Scientist: The target is the ribonuclease P protein component from Prevotellaceae.

Target sequence: MERTVHRLTFPKRERMVSQRQIDELFGGGHSSSLAAYPLRAVFLKKERQQGDSPVQLLISVPKKRFHHAVDRNRVKRQIREGWRSHQQVLREALPSDQQLLVALVWLSDQHLLTNEVENRVVSLIQRISEKL

Starting binder: QKVLNPQELYEAAMELLSAIVNVMMKYPPGESPKYLRKVFAKARKKGVEEKYIPGVYRLARGEAADEHARAAQ

Co-folded model of the target and the binder:
């Protein structure tokens, strides 16, 4: 039983955004982007403050893409699952004095299979890690 | 003027990014400016401050531009 369960923590703090983070992601000129259609990642490496999680994920599934909340939540769940299972790659590549912020946006009007979403998340994780 | 909390601003900024990417995928570079003006105006109406628009535009154009061209083949 225990050997088949991978226990990952995904605290709410890792999903919340602050005004400072908005300024850094969109206002500071130091963030980067990568595409794995239908996902786009915006990411930033910065100095880690005491109490910061090493890696923080923000997800957006715009209402323009899916009118119904159930559809938006389905996509978010798929993204979070792929992220939770593979984010260790980023933690291992990230210097201990740094924090990584990652924001993902969904760019399609269509659903993908869960494994297809996971493949895009994994591709982005690997490519982000190469730039750390 | 409309004031967004950080979560709302994040969502609006990412929606703006998505809209810019759509314009760039749909229209050639010479035609994009007129459609982008409409996209920027909509984002301003939703409360995205002027200071964020250049950064969001840069991110939409950035390293992903080459991948969009390849994906459009």
């Amino acid at each position: 039983m225990e050997r088949t369960v991978h226990r990952l923590t995904f605290p709410k703090r890792e999903r919340m955004v602050s005004q400072r983070q908005i300024d850094e992601l969109f206002g500071g000129g130091h963030s980067s982007s990568l595409a794995a259609y239908p996902l786009r990642a915006v990411f930033l490496k910065k100095e880690r403050q005491q109490g910061d999680s090493p890696v923080q994920l923000l997800i957006s599934v715009p209402k323009k893409r899916f009118h119904h909340a159930v559809d938006r939540n389905r996509v978010k769940r798929q993204i979070r699952e792929g992220w939770r299972s593979h984010q260790q790659v980023l933690r291992e590549a990230l210097p201990s004095d740094q924090q990584l912020l990652v924001a993902l946006v969904w760019l399609s009007d269509q659903h993908l299979l869960t494994n297809e979403v996971e493949n895009r998340v994994v591709s982005l994780i690997q490519r982000i890690s190469e730039k750390l | 003027q409309k004031v967004l909390n950080p979560q709302e601003l994040y969502e609006a900024a990412m929606e703006l990014l998505s809209a810019i990417v759509n314009v760039m995928m749909k229209y050639p570079p010479g035609e994009s400016p007129k459609y982008l003006r409409k996209v920027f105006a909509k984002a301003r109406k939703k409360g995205v401050e002027e200071k964020y628009i250049p950064g969001v535009y840069r991110l939409a154009r950035g390293e992903a531009a080459d991948e969009h061209a390849r994906a459009a083949q």

Every structure and effect here is computed, with nothing measured.

The first mutant carries M14→R and Y52→W. How does it fare?

Colleague: It comes out far behind in the prediction. In binder helix 1, M14 lies against target F26, S60, A103 and V105; arginine hydrogen-bonds to S60 but leaves F26 and A103. In helix 3, tryptophan keeps Y52's hydrogen bond to target D23 but loses the one to Q19. Charge on a greasy patch is a plausible cost, though either swap could be responsible.

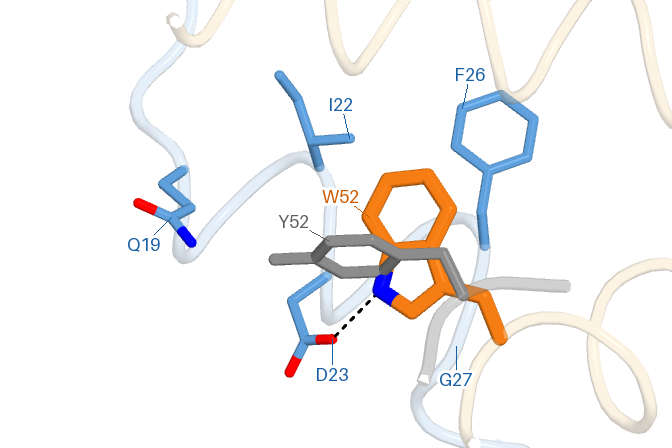
Y52→W beside target Q19, D23 and F26, with the old side chain gray, the new one orange and target residues blue. Each close-up shows one of several predicted models, with close polar atoms joined by dashes; the discussion ignores those that don't recur across predictions.

Scientist: What about L59→H with H68→E, both in helix 3?

Colleague: Predicted binding is about the same. Histidine keeps leucine's place against target F26, S31 to S33 and V42, adding side-chain hydrogen bonds. E68 forms a salt bridge with target R40 where H68 had no lasting contact. These additions bring no net gain, so the starting design remains the incumbent.

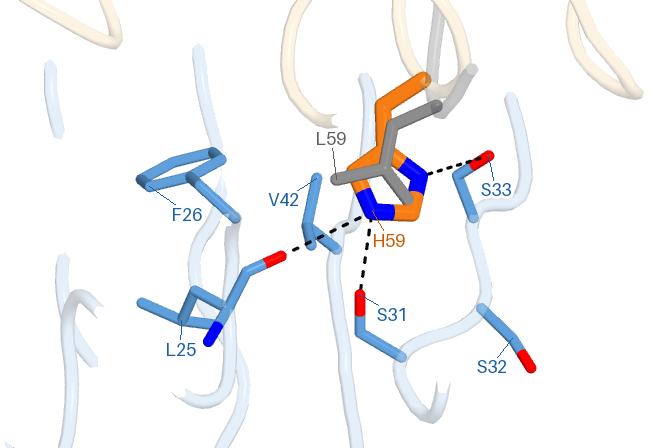
L59→H among target L25, F26, S31, S33 and V42.

Scientist: And H68→S alone?

Colleague: The prediction hardly moves. Neither side chain engages the target consistently, which probably explains the indifference.

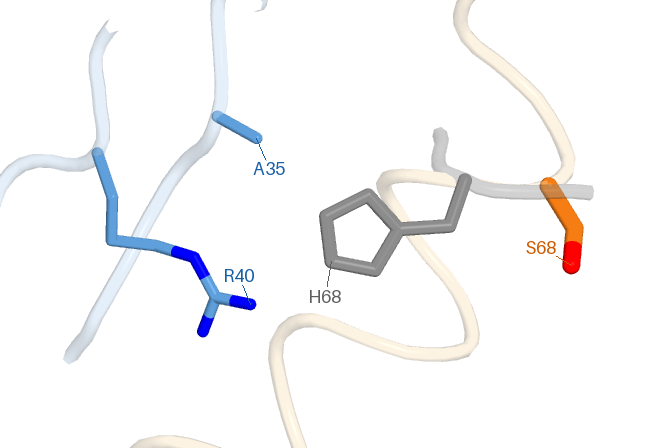
H68→S with target A35 and R40.

Scientist: Does A64→E with E67→R matter?

Colleague: Affinity is expected to stay level. Both helix 3 positions remain clear of the target, so the new charges have no partners there.

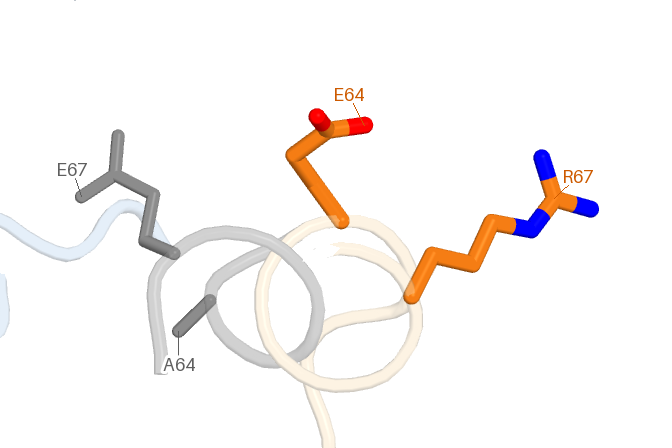
A64→E and E67→R, with the old binder laid onto the new pose and no target residue close enough to draw.

Scientist: How about A64→L?

Colleague: It ties with the incumbent in the prediction. Like alanine, the larger leucine finds no target surface to settle against.

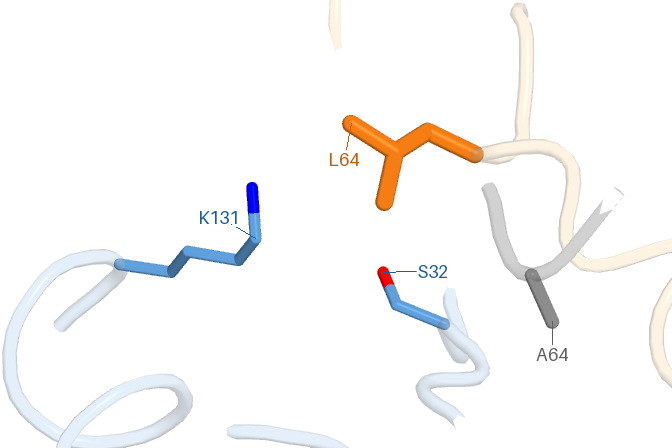
A64→L with target S32 and K131, the old binder laid onto the new pose.

Scientist: What does N22→Q do in helix 1?

Colleague: It leaves predicted binding much as it was. Asparagine hydrogen-bonds to target R65; the longer glutamine rests against R65 and bonds to the target's L107 backbone instead. That looks like an even trade.

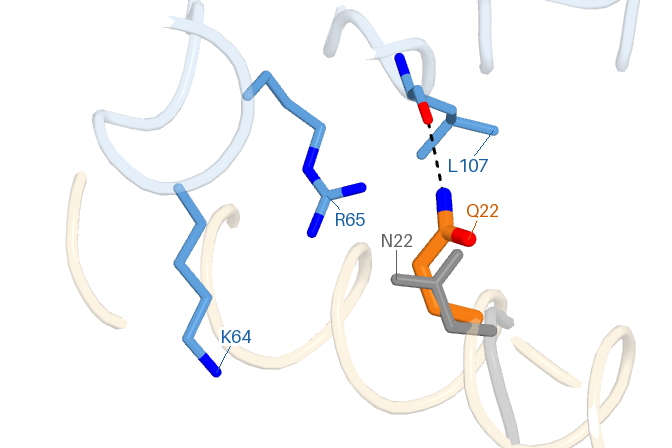
N22→Q near target K64, R65 and L107.

Scientist: And A64→Q?

Colleague: It is a comparable predicted binder. The polar side chain makes no lasting target contact either.

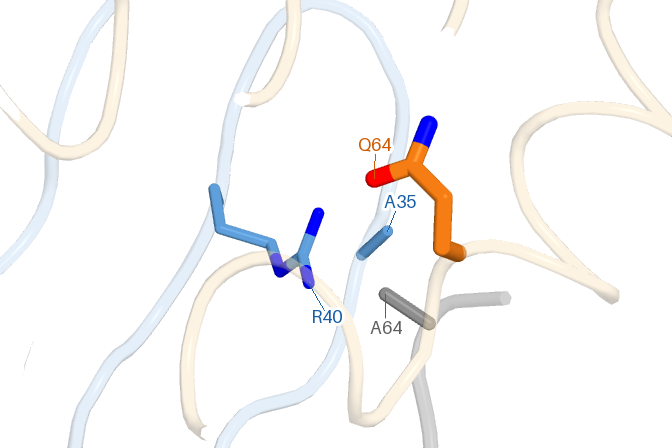
A64→Q with target A35 and R40.

Scientist: What happens with R58→S and A64→E?

Colleague: Predicted binding is much weaker. From helix 3, R58 lies against target G29 and hydrogen-bonds to S31. The short serine loses this, the binder shifts, and its P6 and Q7 leave target V17. E64 only grazes the target and was tolerated in an earlier pair, so losing the arginine is the likelier cause.

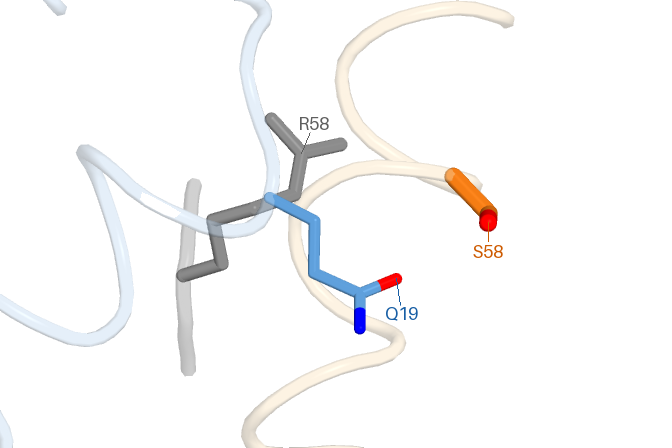
R58→S with target Q19, the old binder laid onto the new pose.

Scientist: Then A60→K with A64→Q?

Colleague: That is a far poorer predicted binder, with no reliable placement on the target. A64→Q alone was neutral, which points to the lysine. Binder A60's backbone hydrogen-bonds to target R40, and a long, positive side chain there may crowd or repel that arginine.

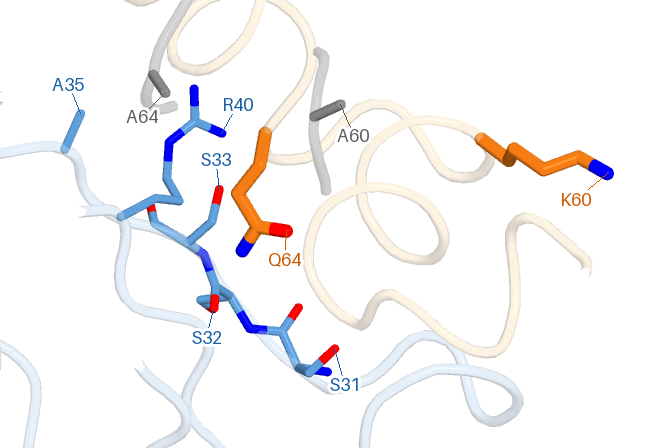
A60→K and A64→Q, laid onto the earlier design's pose, with target S31, S33, A35 and R40.

Scientist: How do M14→K and S18→R fare?

Colleague: They are expected to reduce affinity sharply, and the binder's position becomes too uncertain to read new contacts. Lysine replaces methionine on the hydrophobic patch, while arginine replaces a serine that hydrogen-bonds to target R65. Buried charge and repulsion are both plausible, but the two swaps cannot be separated.

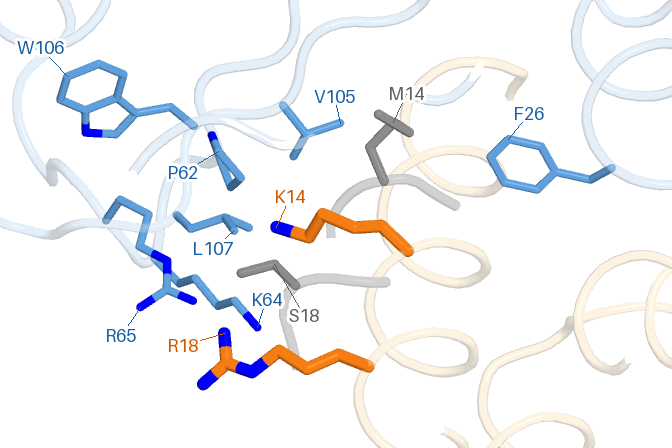
M14→K and S18→R near target F26, K64, R65 and V105.

Scientist: What about N22→D with A64→V?

Colleague: The pair comes out even in the prediction. Aspartate trades the hydrogen bond to target R65 for salt bridges with K64 and R65, while valine stays clear. Charge pairs on a flexible loop may gain little over contact with water.

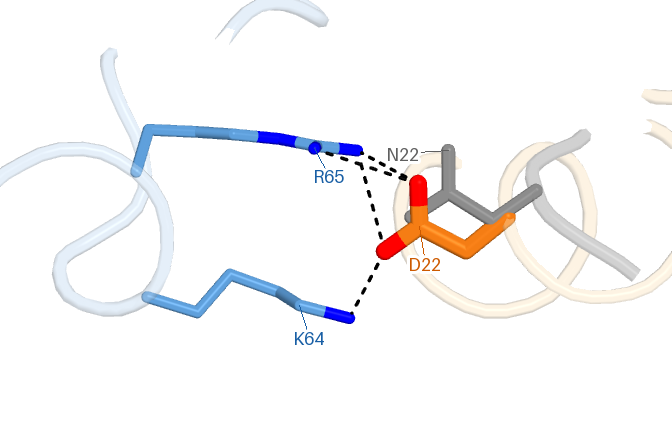
N22→D with target K64 and R65.

Scientist: And E11→L in helix 1?

Colleague: Little change in affinity is expected. Either side chain only brushes target S60. Binder A60 also loses its backbone bond to target R40 while binder L17 moves against that arginine, with no net effect.

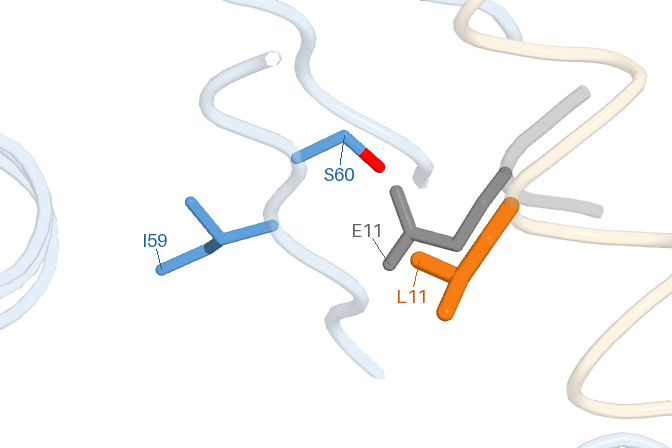
E11→L beside target I59 and S60.

Scientist: What does E63→D do in helix 3?

Colleague: Predicted binding holds steady. The shorter acid gives up the salt bridge to target K131, which suggests that bridge contributes little here.

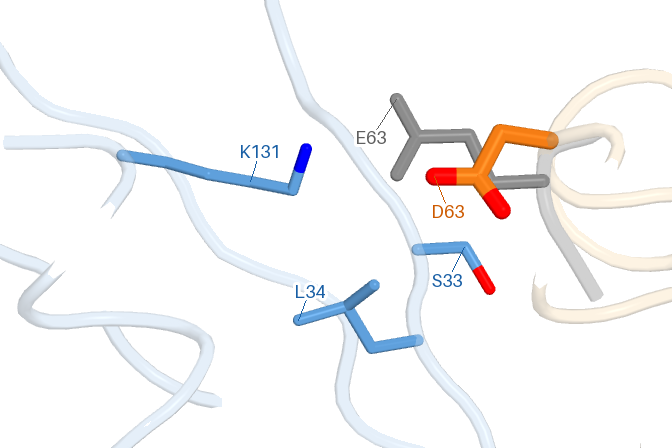
E63→D with target S33, L34 and K131.

Scientist: And L59→Q?

Colleague: It comes out ahead in the prediction and becomes the incumbent. Glutamine hydrogen-bonds to the target's L25 backbone and stays against S31, but gives up leucine's other contacts, and binder R58 loses its hold too. Meanwhile helix 1 gains: Y10 bonds to the target's L104 backbone, M14 reaches target V42, and E15 pairs with target K64. The benefit may come from that reseating.

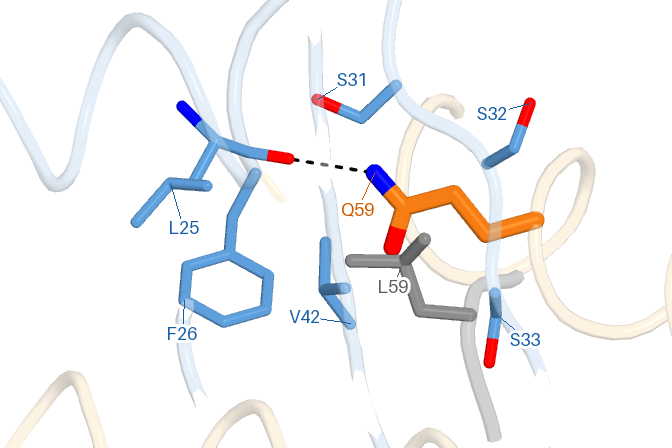
L59→Q among target L25, F26, S31, S33 and V42.

Scientist: From that incumbent, what about S18→D with Q59→L?

Colleague: Predicted binding is stronger, and this mutant takes over. Binder S18 was by now hydrogen-bonding to target R40; aspartate makes that a salt bridge and also touches target L107. Leucine gives up the L25 bond and regains target S32, S33 and V42. Since this restores the original leucine, the advantage over the starting design belongs to D18, probably through its charge pairing.

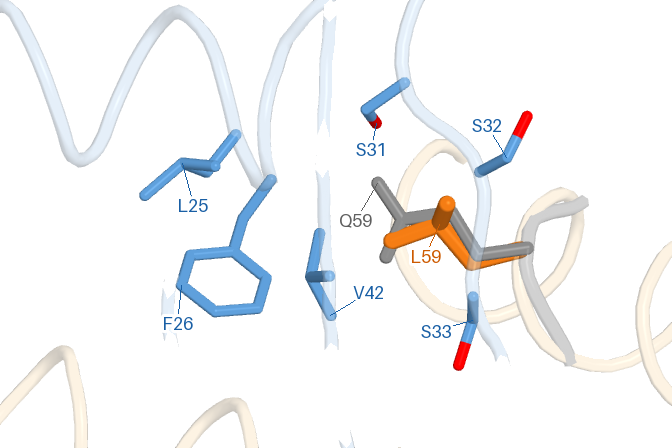
Q59→L among target L25, F26, S31, S33 and V42.

Scientist: How does E11→Y with M14→P compare?

Colleague: It comes out behind in the prediction. Tyrosine stays against target P62 but loses the hydrogen bond E11 now makes to S60. Proline keeps only target F26 and V105 from methionine's broad footprint, and it tends to distort helices. Either swap could contribute.

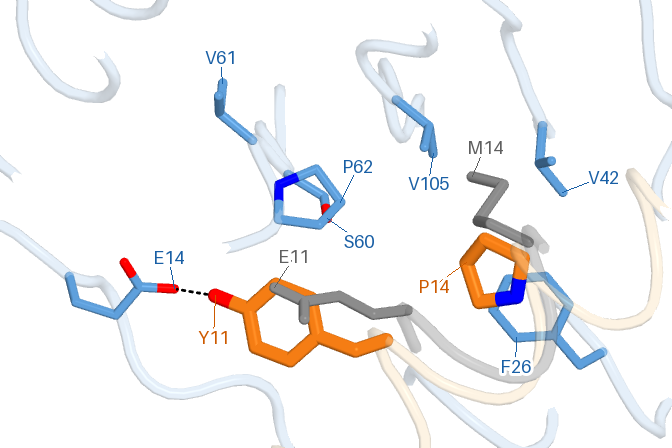
E11→Y and M14→P with target F26, V42, S60, P62 and V105.

Scientist: What about L9→R and L17→Y, both in helix 1?

Colleague: Together they are expected to reduce affinity greatly. Arginine abandons leucine's hydrophobic contact with target I22 for a hydrogen bond to Q19. Tyrosine leaves target S33, bonds to R40 and touches V105, while binder M14 loses contact with R40. The new bonds seem poor compensation for disturbed packing, though neither swap is isolated.

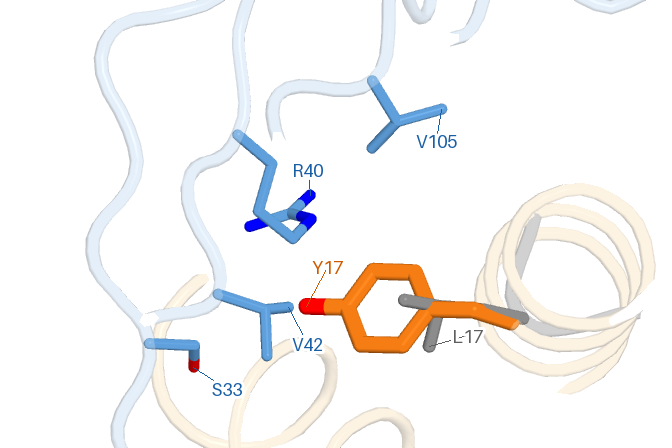
L17→Y with target S33, R40, V42 and V105, the old binder laid onto the new pose.

Scientist: And L9→S with E11→Y?

Colleague: That is a poorer predicted binder. Serine scarcely reaches target I22. Tyrosine spreads over target P62, K64, V105 and L107 and bonds to R65, but loses the S60 bond, and binder Y10 comes away from target L58. Those losses may outweigh the added surface, with the blame unresolved between the swaps.

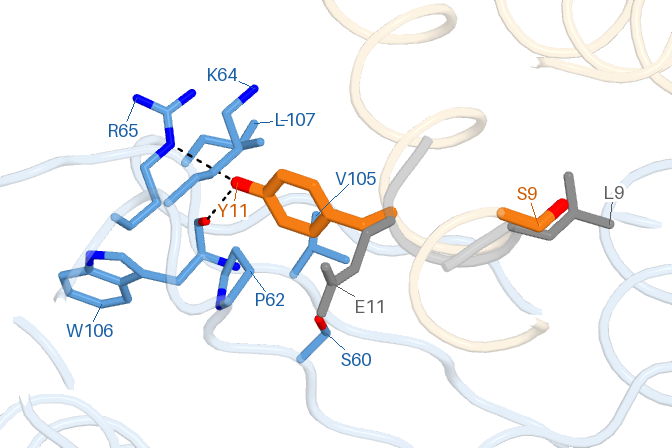
L9→S and E11→Y, with target S60, P62, K64, R65 and L107.

Scientist: What does L17→M do alone?

Colleague: Predicted binding is weaker. Methionine keeps leucine's contacts with target S33 and R40 and adds V42, so the contacts do not explain the drop.

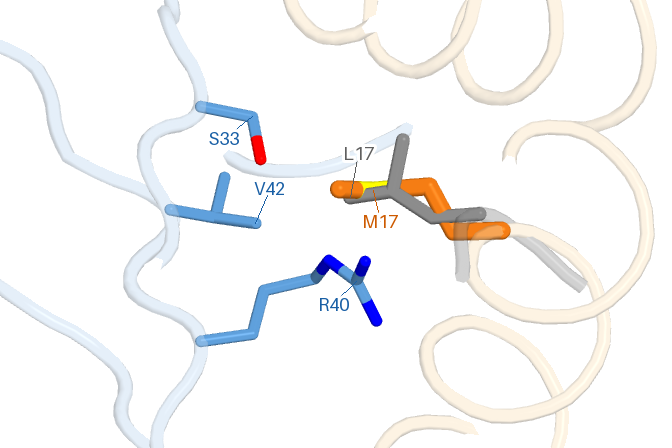
L17→M with target S33, R40 and V42.

Scientist: Which design is best overall?

Colleague: The incumbent with D18 and L59. It differs from the start only by S18→D, yet is a far better predicted binder, with a confidently modelled interface.

Final binder: QKVLNPQELYEAAMELLDAIVNVMMKYPPGESPKYLRKVFAKARKKGVEEKYIPGVYRLARGEAADEHARAAQ

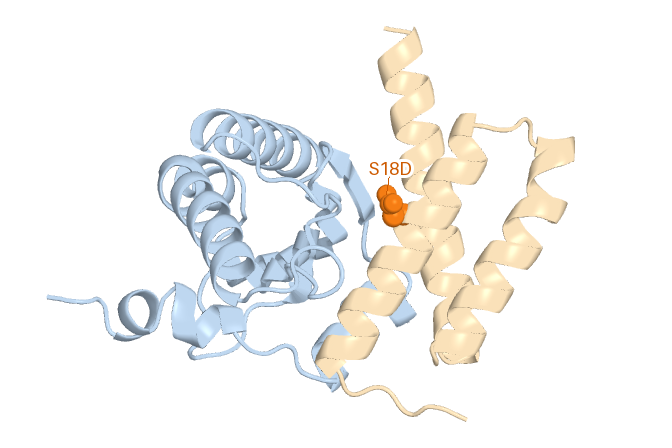
The final complex, with the target pale blue, the binder pale orange and the side chain that differs from the start as orange spheres.

Scientist: So what does this target want from a binder?

Colleague: The predictions favor hydrophobic cover for target I22, F26, V42, A103 and V105, together with an acid at binder position 18 facing target R40. Binder L9, Y10, M14 and Y52 supply much of that cover, and the tyrosines also hydrogen-bond, Y10 to target strand backbone and Y52 to target Q19 and D23. Y10 is never swapped, and the other three change only in pairs, so their individual importance is inferred.

Elsewhere on the binder, the predictions favor leucine at 17, a long arginine at 58 reaching target S31, and a small residue at 60. Position 59 accepts leucine or glutamine, and histidine in one pair. Positions 22, 63, 64, 67 and 68 tolerate the swaps tried on the starting design, although E63 and E67 form salt bridges in the final one.

They argue against positive charge at binder positions 9, 14, 18 and 60, proline at 14, serine at 9 and tyrosine at 11, all on evidence from paired swaps. Extra contacts alone do not ensure stronger predicted binding.